Q: The target is a GreA/GreB family elongation factor from Pelagicoccus.

Target sequence: MKQNPSIYLSKSDHEALSLLLRAIKHPQGTALKLKEEISRAIVLGDSQVPTDSVGLNSSVHLEDLDLNEVETYELTMPSRANPDFNRVSILAPLGVALLGVRAGEDFMWRTPGGLRRLRVVSVTRESKSSKVHGPYSLTQ

Starting minibinder: SEEEEIQEVLEEQLEEIEEEGIVPDDVSPATLREFLYFTIRHLFKLKREIEEGKITKEQAFEKAKEHVMKYYPDSQLELMKRLFKKVIG

This is the structural model for those sequences.
């Protein structure tokens, strides 16, 4: 059987997702898939992870290749999920499928209505939150 | 109003789900309320589409499942099915 390639994951994402999963007593379904995916991930420093790789809080232009429609989604922690803003929980089936996908890559997403062919058209990764704690922001 | 109906179903379901102890392990109390609200609202939209003859009940159920799979943990699918029965029938 062909082995799925490991994804690249930033150190901060790996830590955040590990904490999320530790709080789940009996991970099943998508939570178990996420746990497996991050356990085999190649963890890189935050400045070393490929900029075109989908990470936590990334904005993703996602194309449905059958309909030739593009939607923009944000991959988020469960507490921020919100369909009005296309914020997809990392614990959602779509969320786990998106994690670590590179711009230009195609993947299949199984829905109740059938298989969807999807492409990550572009990725905008989250700006580093360490800028919030810069010296001048503390003088406010 | 529809928003008032949504809120009434939301409060009823929150109480019932808590009393039955059926909250999934991967769902916090705050996340549960938001999930119920947005899912119930989506179901009311689907109910209108059924009443207008735009979709069948079976098509609405498929759309409701896809909505959950897009945004929320799959552990919440059983809660959605419960809400579907309450809102749509």
């Amino acid at each position: 059987m062909k082995q799925n390639p490991s994804i690249y994951l930033s150190k901060s994402d790996h830590e955040a997702l590990s904490l999320l999963l530790r709080a789940i007593k009996h991970p099943q379904g998508t939570a178990l898939k996420l746990k497996e995916e991050i356990s085999r991930a190649i963890v890189l420093g935050d400045s070393q992870v490929p900029t075109d790789s989908v990470g936590l809080n990334s904005s993703v232009h996602l194309e449905d290749l059958d309909l030739n429609e593009v939607e923009t989604y944000e991959l988020t922690m469960p507490s921020r999920a919100n369909p009005d803003f296309n914020r997809v929980s990392i614990l959602a089936p779509l969320g786990v499928a998106l994690l670590g996908v590179r711009a230009g890559e195609d993947f299949m997403w199984r829905t109740p209505g059938g298989l969807r062919r999807l492409r990550v058209v572009s990725v905008t990764r989250e700006s580093k939150s360490s800028k919030v704690h810069g010296p001048y922001s503390l003088t406010q | 109003s529809e928003e008032e109906e949504i809120q009434e179903v939301l409060e009823e379901q929150l109480e019932e789900i808590e009393e039955e102890g059926i909250v999934p392990d991967d769902v916090s109390p705050a996340t549960l309320r938001e999930f119920l609200y947005f899912t119930i609202r989506h179901l009311f939209k689907l109910k209108r589409e059924i009443e207008e003859g735009k979709i069948t009940k079976e098509q609405a159920f498929e759309k409701a499942k896809e909505h959950v799979m897009k945004y929320y943990p799959d552990s919440q699918l059983e809660l959605m099915k419960r809400l579907f029965k309450k809102v749509i029938g």

A: All structures and binding outcomes here are model predictions, so experiments might show something different.

Q: The binder's E66, in helix 3, rests against target T111 and forms a salt bridge with R116. What does E66D do?

A: The modelled interaction gets weaker, so the starting design stays the baseline. D66 only grazes target T111, P112 and G113, and binder Y71 loses its packing against target Y73. Aspartate keeps the charge but is probably too short to engage this patch.

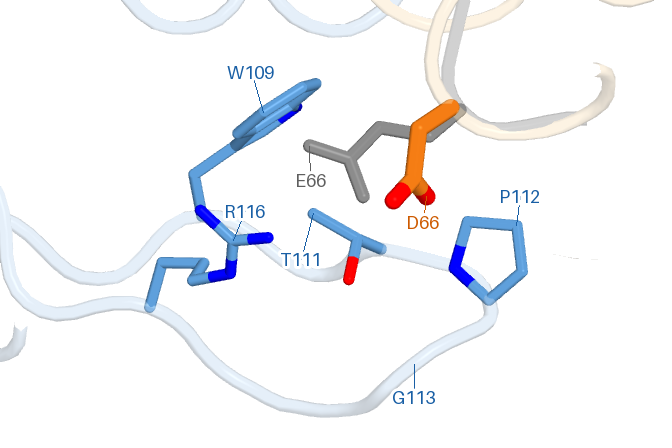
E66D beside target W109, T111, P112 and R116, with the old side chain gray, the new one orange and target residues blue. These views use one predicted model apiece and draw its polar contacts as dashes; the text follows the consensus of the predictions, so the two can differ.

Q: In helix 4, binder D74 hydrogen-bonds to the side chain and backbone of target T30 and packs against T30 and P93. How does D74G fare?

A: It ranks far worse. Glycine makes only faint contact with target T30, L91 and P93. Losing the hydrogen bonds and packing together likely matters, and glycine may also loosen the helix.

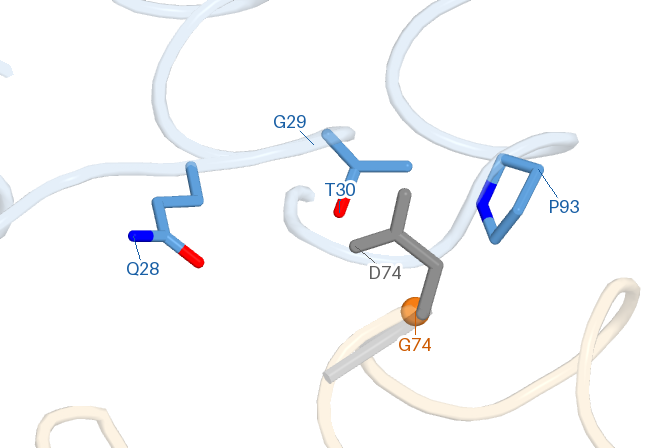
D74G with target Q28, G29, T30 and P93.

Q: What about D25N, in a binder loop where the aspartate hydrogen-bonds to the backbone of target H26?

A: It is predicted to be tolerated, with no gain, and is not kept. N25 bonds to the backbone of target K25 instead, apparently an even trade.

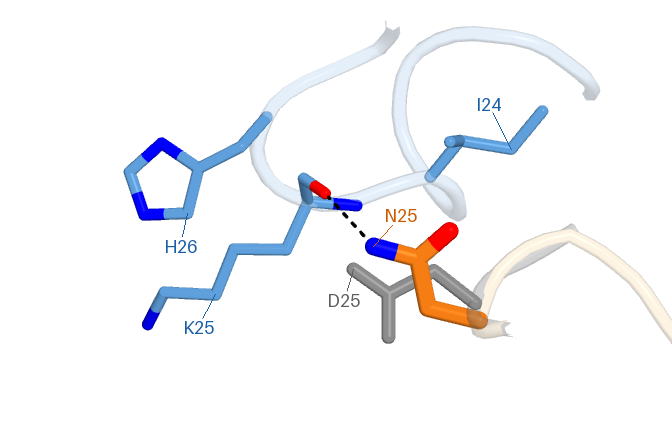
D25N with target I24, K25 and H26.

Q: Suppose D74V replaces the aspartate that bonds to target T30 and lies against P93?

A: That is computed to be strongly unfavorable. Valine hardly reaches either residue, although binder K70 gains contact with target W109. Its nonpolar side chain cannot hydrogen-bond and seems to offer little packing in exchange.

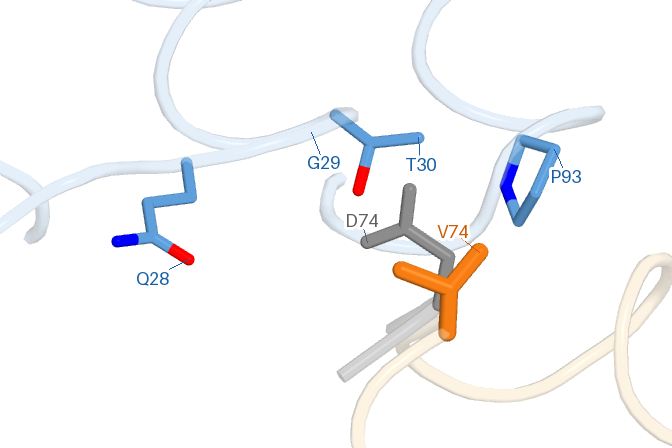
D74V with target Q28, G29, T30 and P93.

Q: Binder E34, in helix 2, just brushes target S79 and A81. What happens with E34R?

A: The ranking is essentially unchanged, and E34 stays. Arginine adds a hydrogen bond to the backbone of target A81, but this peripheral position appears to matter little with either charge.

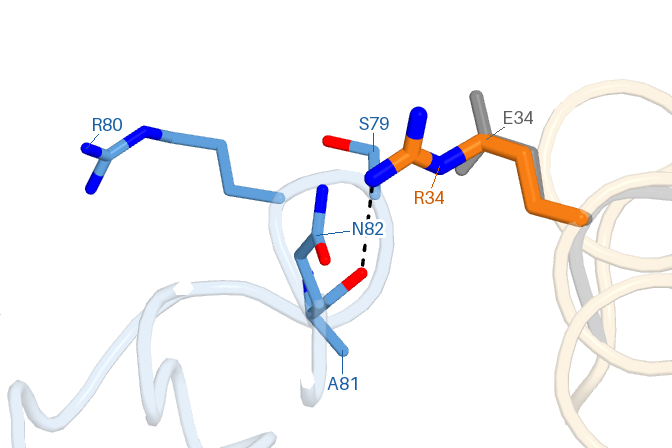
E34R with target S79, R80, A81 and N82.

Q: And K65Q, where the binder's helix 3 lysine leans on target P112?

A: This mutant ranks better and becomes the baseline. Q65 still leans on P112, while binder M69 gains packing against target W109. That neighboring contact may explain the gain, as might removing a positive charge.

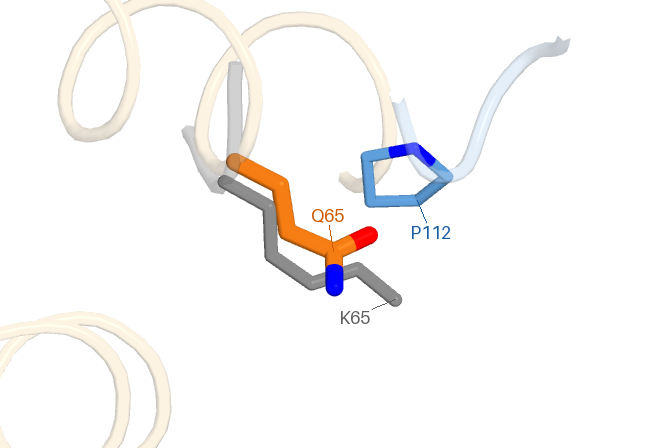
K65Q with target P112.

Q: In this baseline, binder E66 contacts target W109 and pairs with R116, while D74 bonds to target T30. How do E66S and D74N do together?

A: They underperform by a wide margin in silico. S66 loses the salt bridge and only skims target W109, T111 and P112. N74 still packs against target T30 and P93 but makes no hydrogen bonds there. Either loss could be responsible.

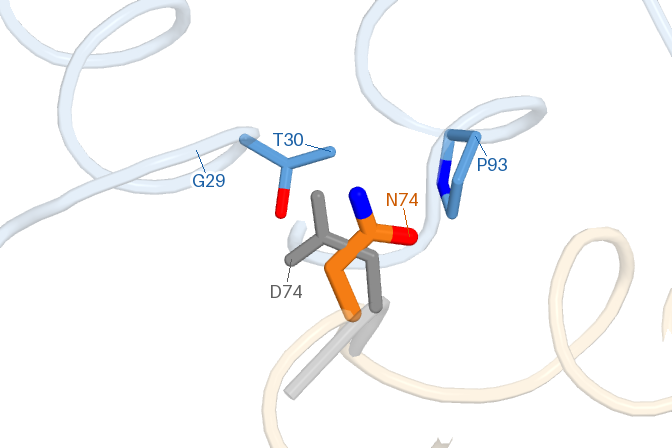
D74N with target G29, T30 and P93.

Q: Binder F38 sits against target N82 and P83, and the binder's loop residue P73 against target L91. What comes of F38Y with P73W?

A: The pair is predicted to be severely damaging. Y38 retains only target P83, while W73 reaches target I24 as well as L91. The added hydroxyl may fit poorly, or the loop may need proline's rigidity, but the effects cannot be separated.

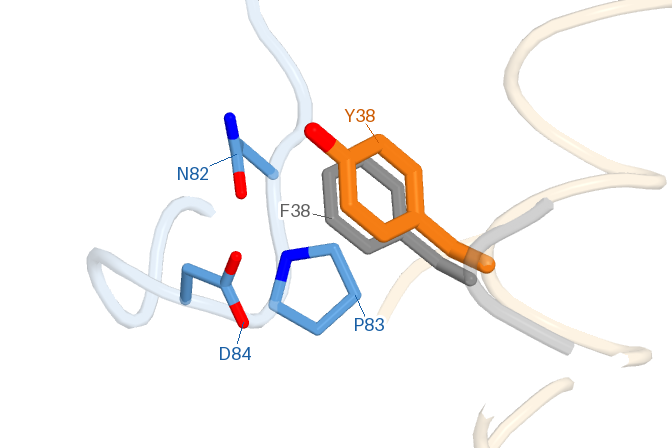
F38Y with target N82, P83 and D84.

Q: How about E62Q with D74Q? Binder E62 touches target G113, and D74 has its two bonds to target T30.

A: This mutant ranks worse. Q62 nearly loses G113. Q74 keeps the packing and the bond to T30's backbone, but not the one to its side chain. Glutamine may be too long for that geometry, though E62Q could share the blame.

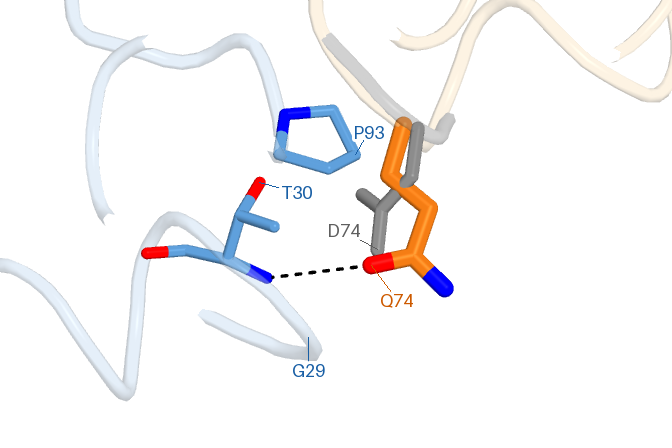
D74Q with target G29, T30 and P93.

Q: The binder's loop residue Y72 packs against target A81 and P83. What if Y72F accompanies D74T, at the contact with target T30 and P93?

A: The modelled interaction is about as strong as before, and neither substitution is kept. F72 preserves both contacts, suggesting the hydroxyl is dispensable. T74 packs against P93 without bonding to T30, and the contacts do not explain why that loss is tolerated here.

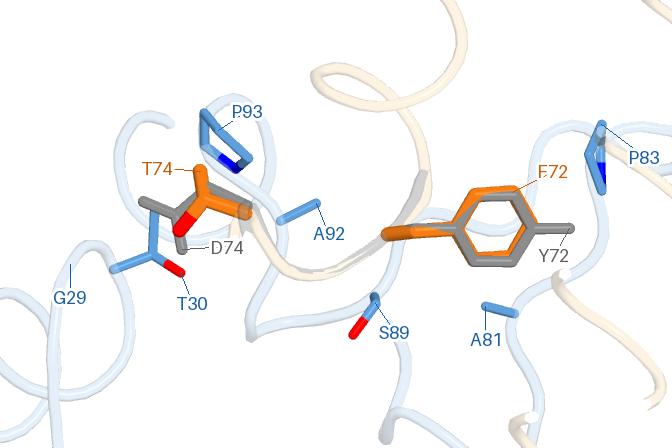
Y72F and D74T with target T30, A81, P83 and P93.

Q: In the binder's loops, D26 meets target I24 and P73 meets target L91. What is the result of D26Y plus P73F?

A: The combination is computed to be unfavorable. Y26 still meets I24, and F73 contacts target A31 along with L91. Those contacts do not account for the drop. Losing proline's constraint on the loop is again plausible, but unproven.

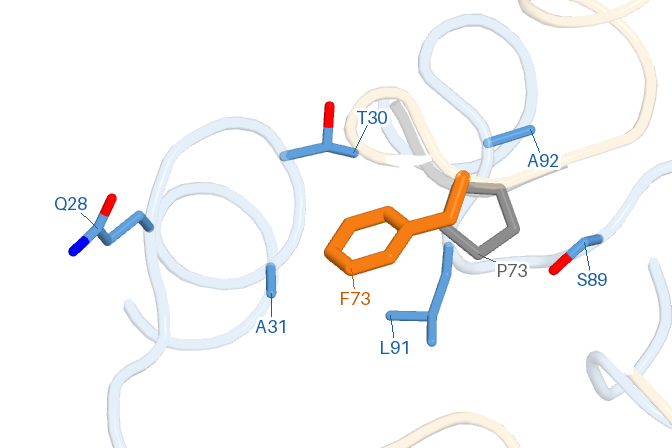
P73F with target T30, A31, L91 and A92.

Q: With Q65 in place, binder D25 still bonds to the backbone of target H26. How does D25N do on this background?

A: It ranks about level with the baseline, which stays. The bond again moves to the backbone of target K25, so the negative charge seems unnecessary.

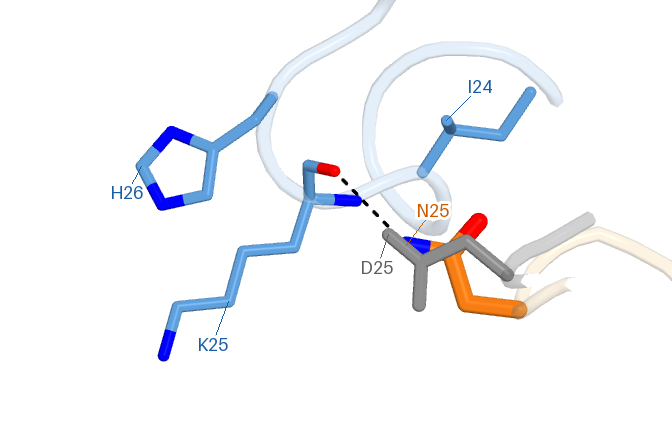
D25N with target I24, K25 and H26.

Q: And if D25Y puts a ring in place of that same partner of target H26?

A: Tyrosine is predicted to be tolerated, without an advantage that would carry it forward. It lies against target I24 and bonds to the backbone of Q28. This target loop appears to offer several interchangeable contacts.

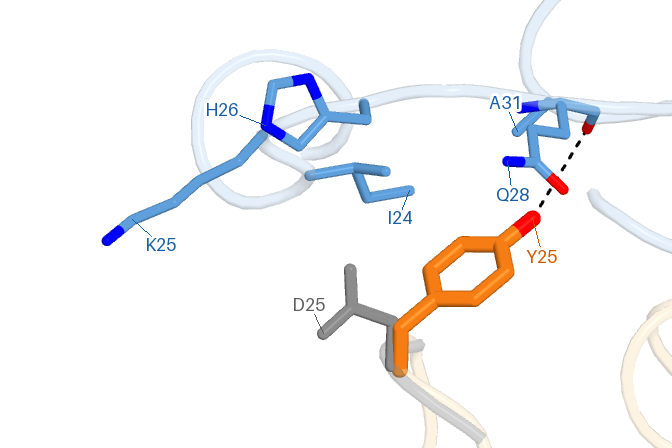
D25Y with target I24, H26 and Q28.

Q: Binder Q65 rests on target P112, while K70 hydrogen-bonds to target Y73 and contacts L94. What do Q65L and K70S do?

A: There is little change in silico, so the baseline holds. L65 keeps the P112 contact, whereas S70 loses the bond and only grazes target V88, A92, L94 and W109. Either lysine contributes little, or leucine against the nonpolar proline ring offsets its loss.

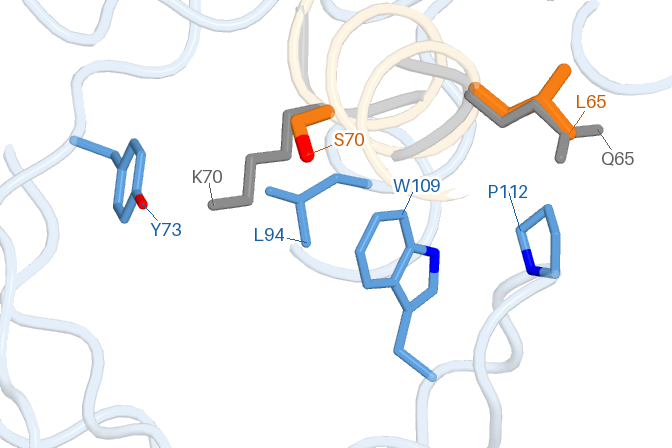
K70S and Q65L with target Y73, L94, W109 and P112.

Q: Binder Y71 nestles among target Y73, P83, N86 and V88, bonding to N86 and, backbone to backbone, to S89. What about Y71D together with D74I, at the contact with target T30 and P93?

A: The mutant ranks far worse. No reliable bound arrangement is predicted, so its contacts cannot be described. Trading a well-packed ring for a small charged group is probably costly, but isoleucine also cannot make aspartate's hydrogen bonds.

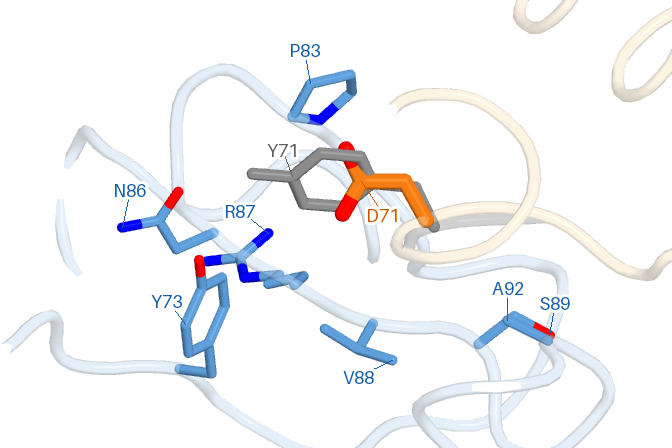
Y71D laid onto the earlier design's pose, with target Y73, P83, N86, V88 and S89.

Q: How do E62R and D74L fare, replacing the binder's contact with target G113 and its bonds to target T30?

A: They underperform in silico. R62 scarcely meets target P112 and G113, and L74 packs only against target P93, while binder T31 gains contact with target S79. The lost contacts may outweigh that addition, though neither substitution is isolated.

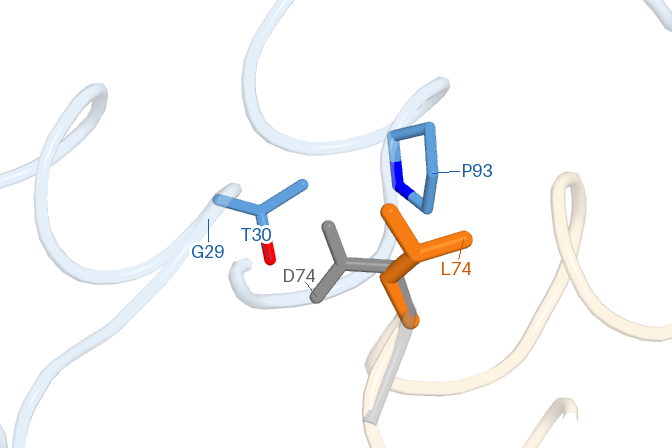
D74L with target G29, T30 and P93.

Q: In helix 2, binder R41 forms a salt bridge with target D84. What does R41Y do?

A: It weakens the modelled interaction. Y41 finds no lasting contact with the target, so the missing charge pair is the likely cause.

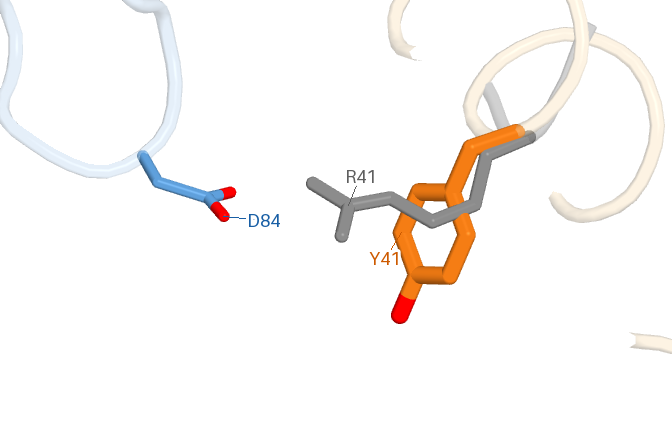
R41Y with target D84.

Q: What about E66I with Y72A? Binder E66 contacts target W109 and pairs with R116, and Y72 lies against target A81 and P83.

A: The pair is predicted to be advantageous and becomes the baseline. I66 packs against target T111, and A72 only brushes target S89, L91, A92 and P93. Elsewhere, binder T31 gains target P78, binder Y71 gains target N82, and binder K70 forms a backbone-to-backbone bond with target S89. Binder H67, K70 and Y71 lose packing against target P83, L94 and Y73, respectively. A smaller residue at 72 may let the binder settle differently while isoleucine maintains contact, but neither can be credited alone.

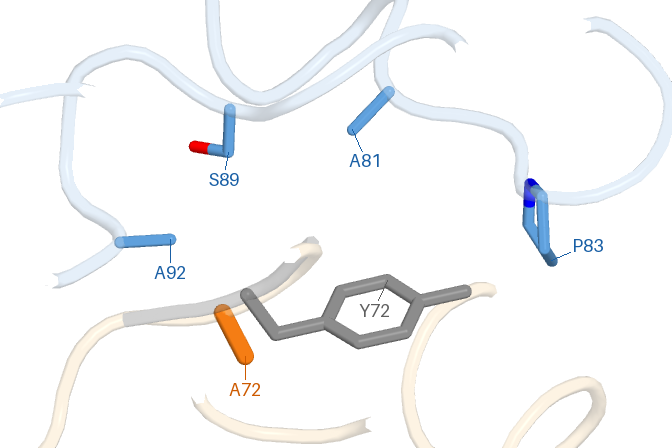
Y72A with target A81, P83, S89 and A92.

Q: Which design is best overall?

A: The one carrying K65Q, E66I and Y72A, which ranks better than the start and has a confidently predicted interface.

Final sequence: SEEEEIQEVLEEQLEEIEEEGIVPDDVSPATLREFLYFTIRHLFKLKREIEEGKITKEQAFEKAQIHVMKYAPDSQLELMKRLFKKVIG

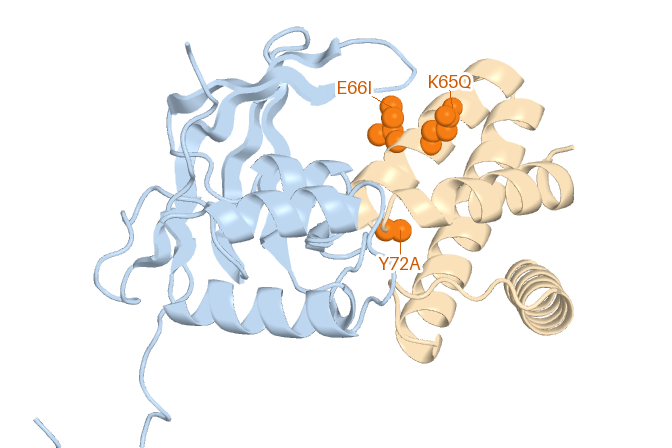
The whole final complex, with the target pale blue, the binder pale orange and the side chains that differ from the start as orange spheres.

Q: What does this target want from a binder?

A: The predictions favor an interface centered on helix 3 and the residues just after it. Binder M69 supplies nonpolar packing against target P93 and W109, and the aromatic Y71 lies among target N82, P83, R87 and V88. The backbones of binder M69 and K70 bond to those of target L94 and S89.

Single substitutions support aspartate at binder position 74 for bonding to target T30, arginine at 41 for pairing with target D84, and glutamine over lysine at 65. Isoleucine at 66 and alanine at 72 are favored as a pair, so the salt bridge to target R116 appears replaceable. Binder positions 25 and 34 are permissive.

The predictions argue against glycine or valine at 74, aspartate at 66 and tyrosine at 41. The only tolerated replacement at 74 is threonine, alongside Y72F. They also favor keeping binder F38, Y71 and P73, though that evidence comes only from paired substitutions.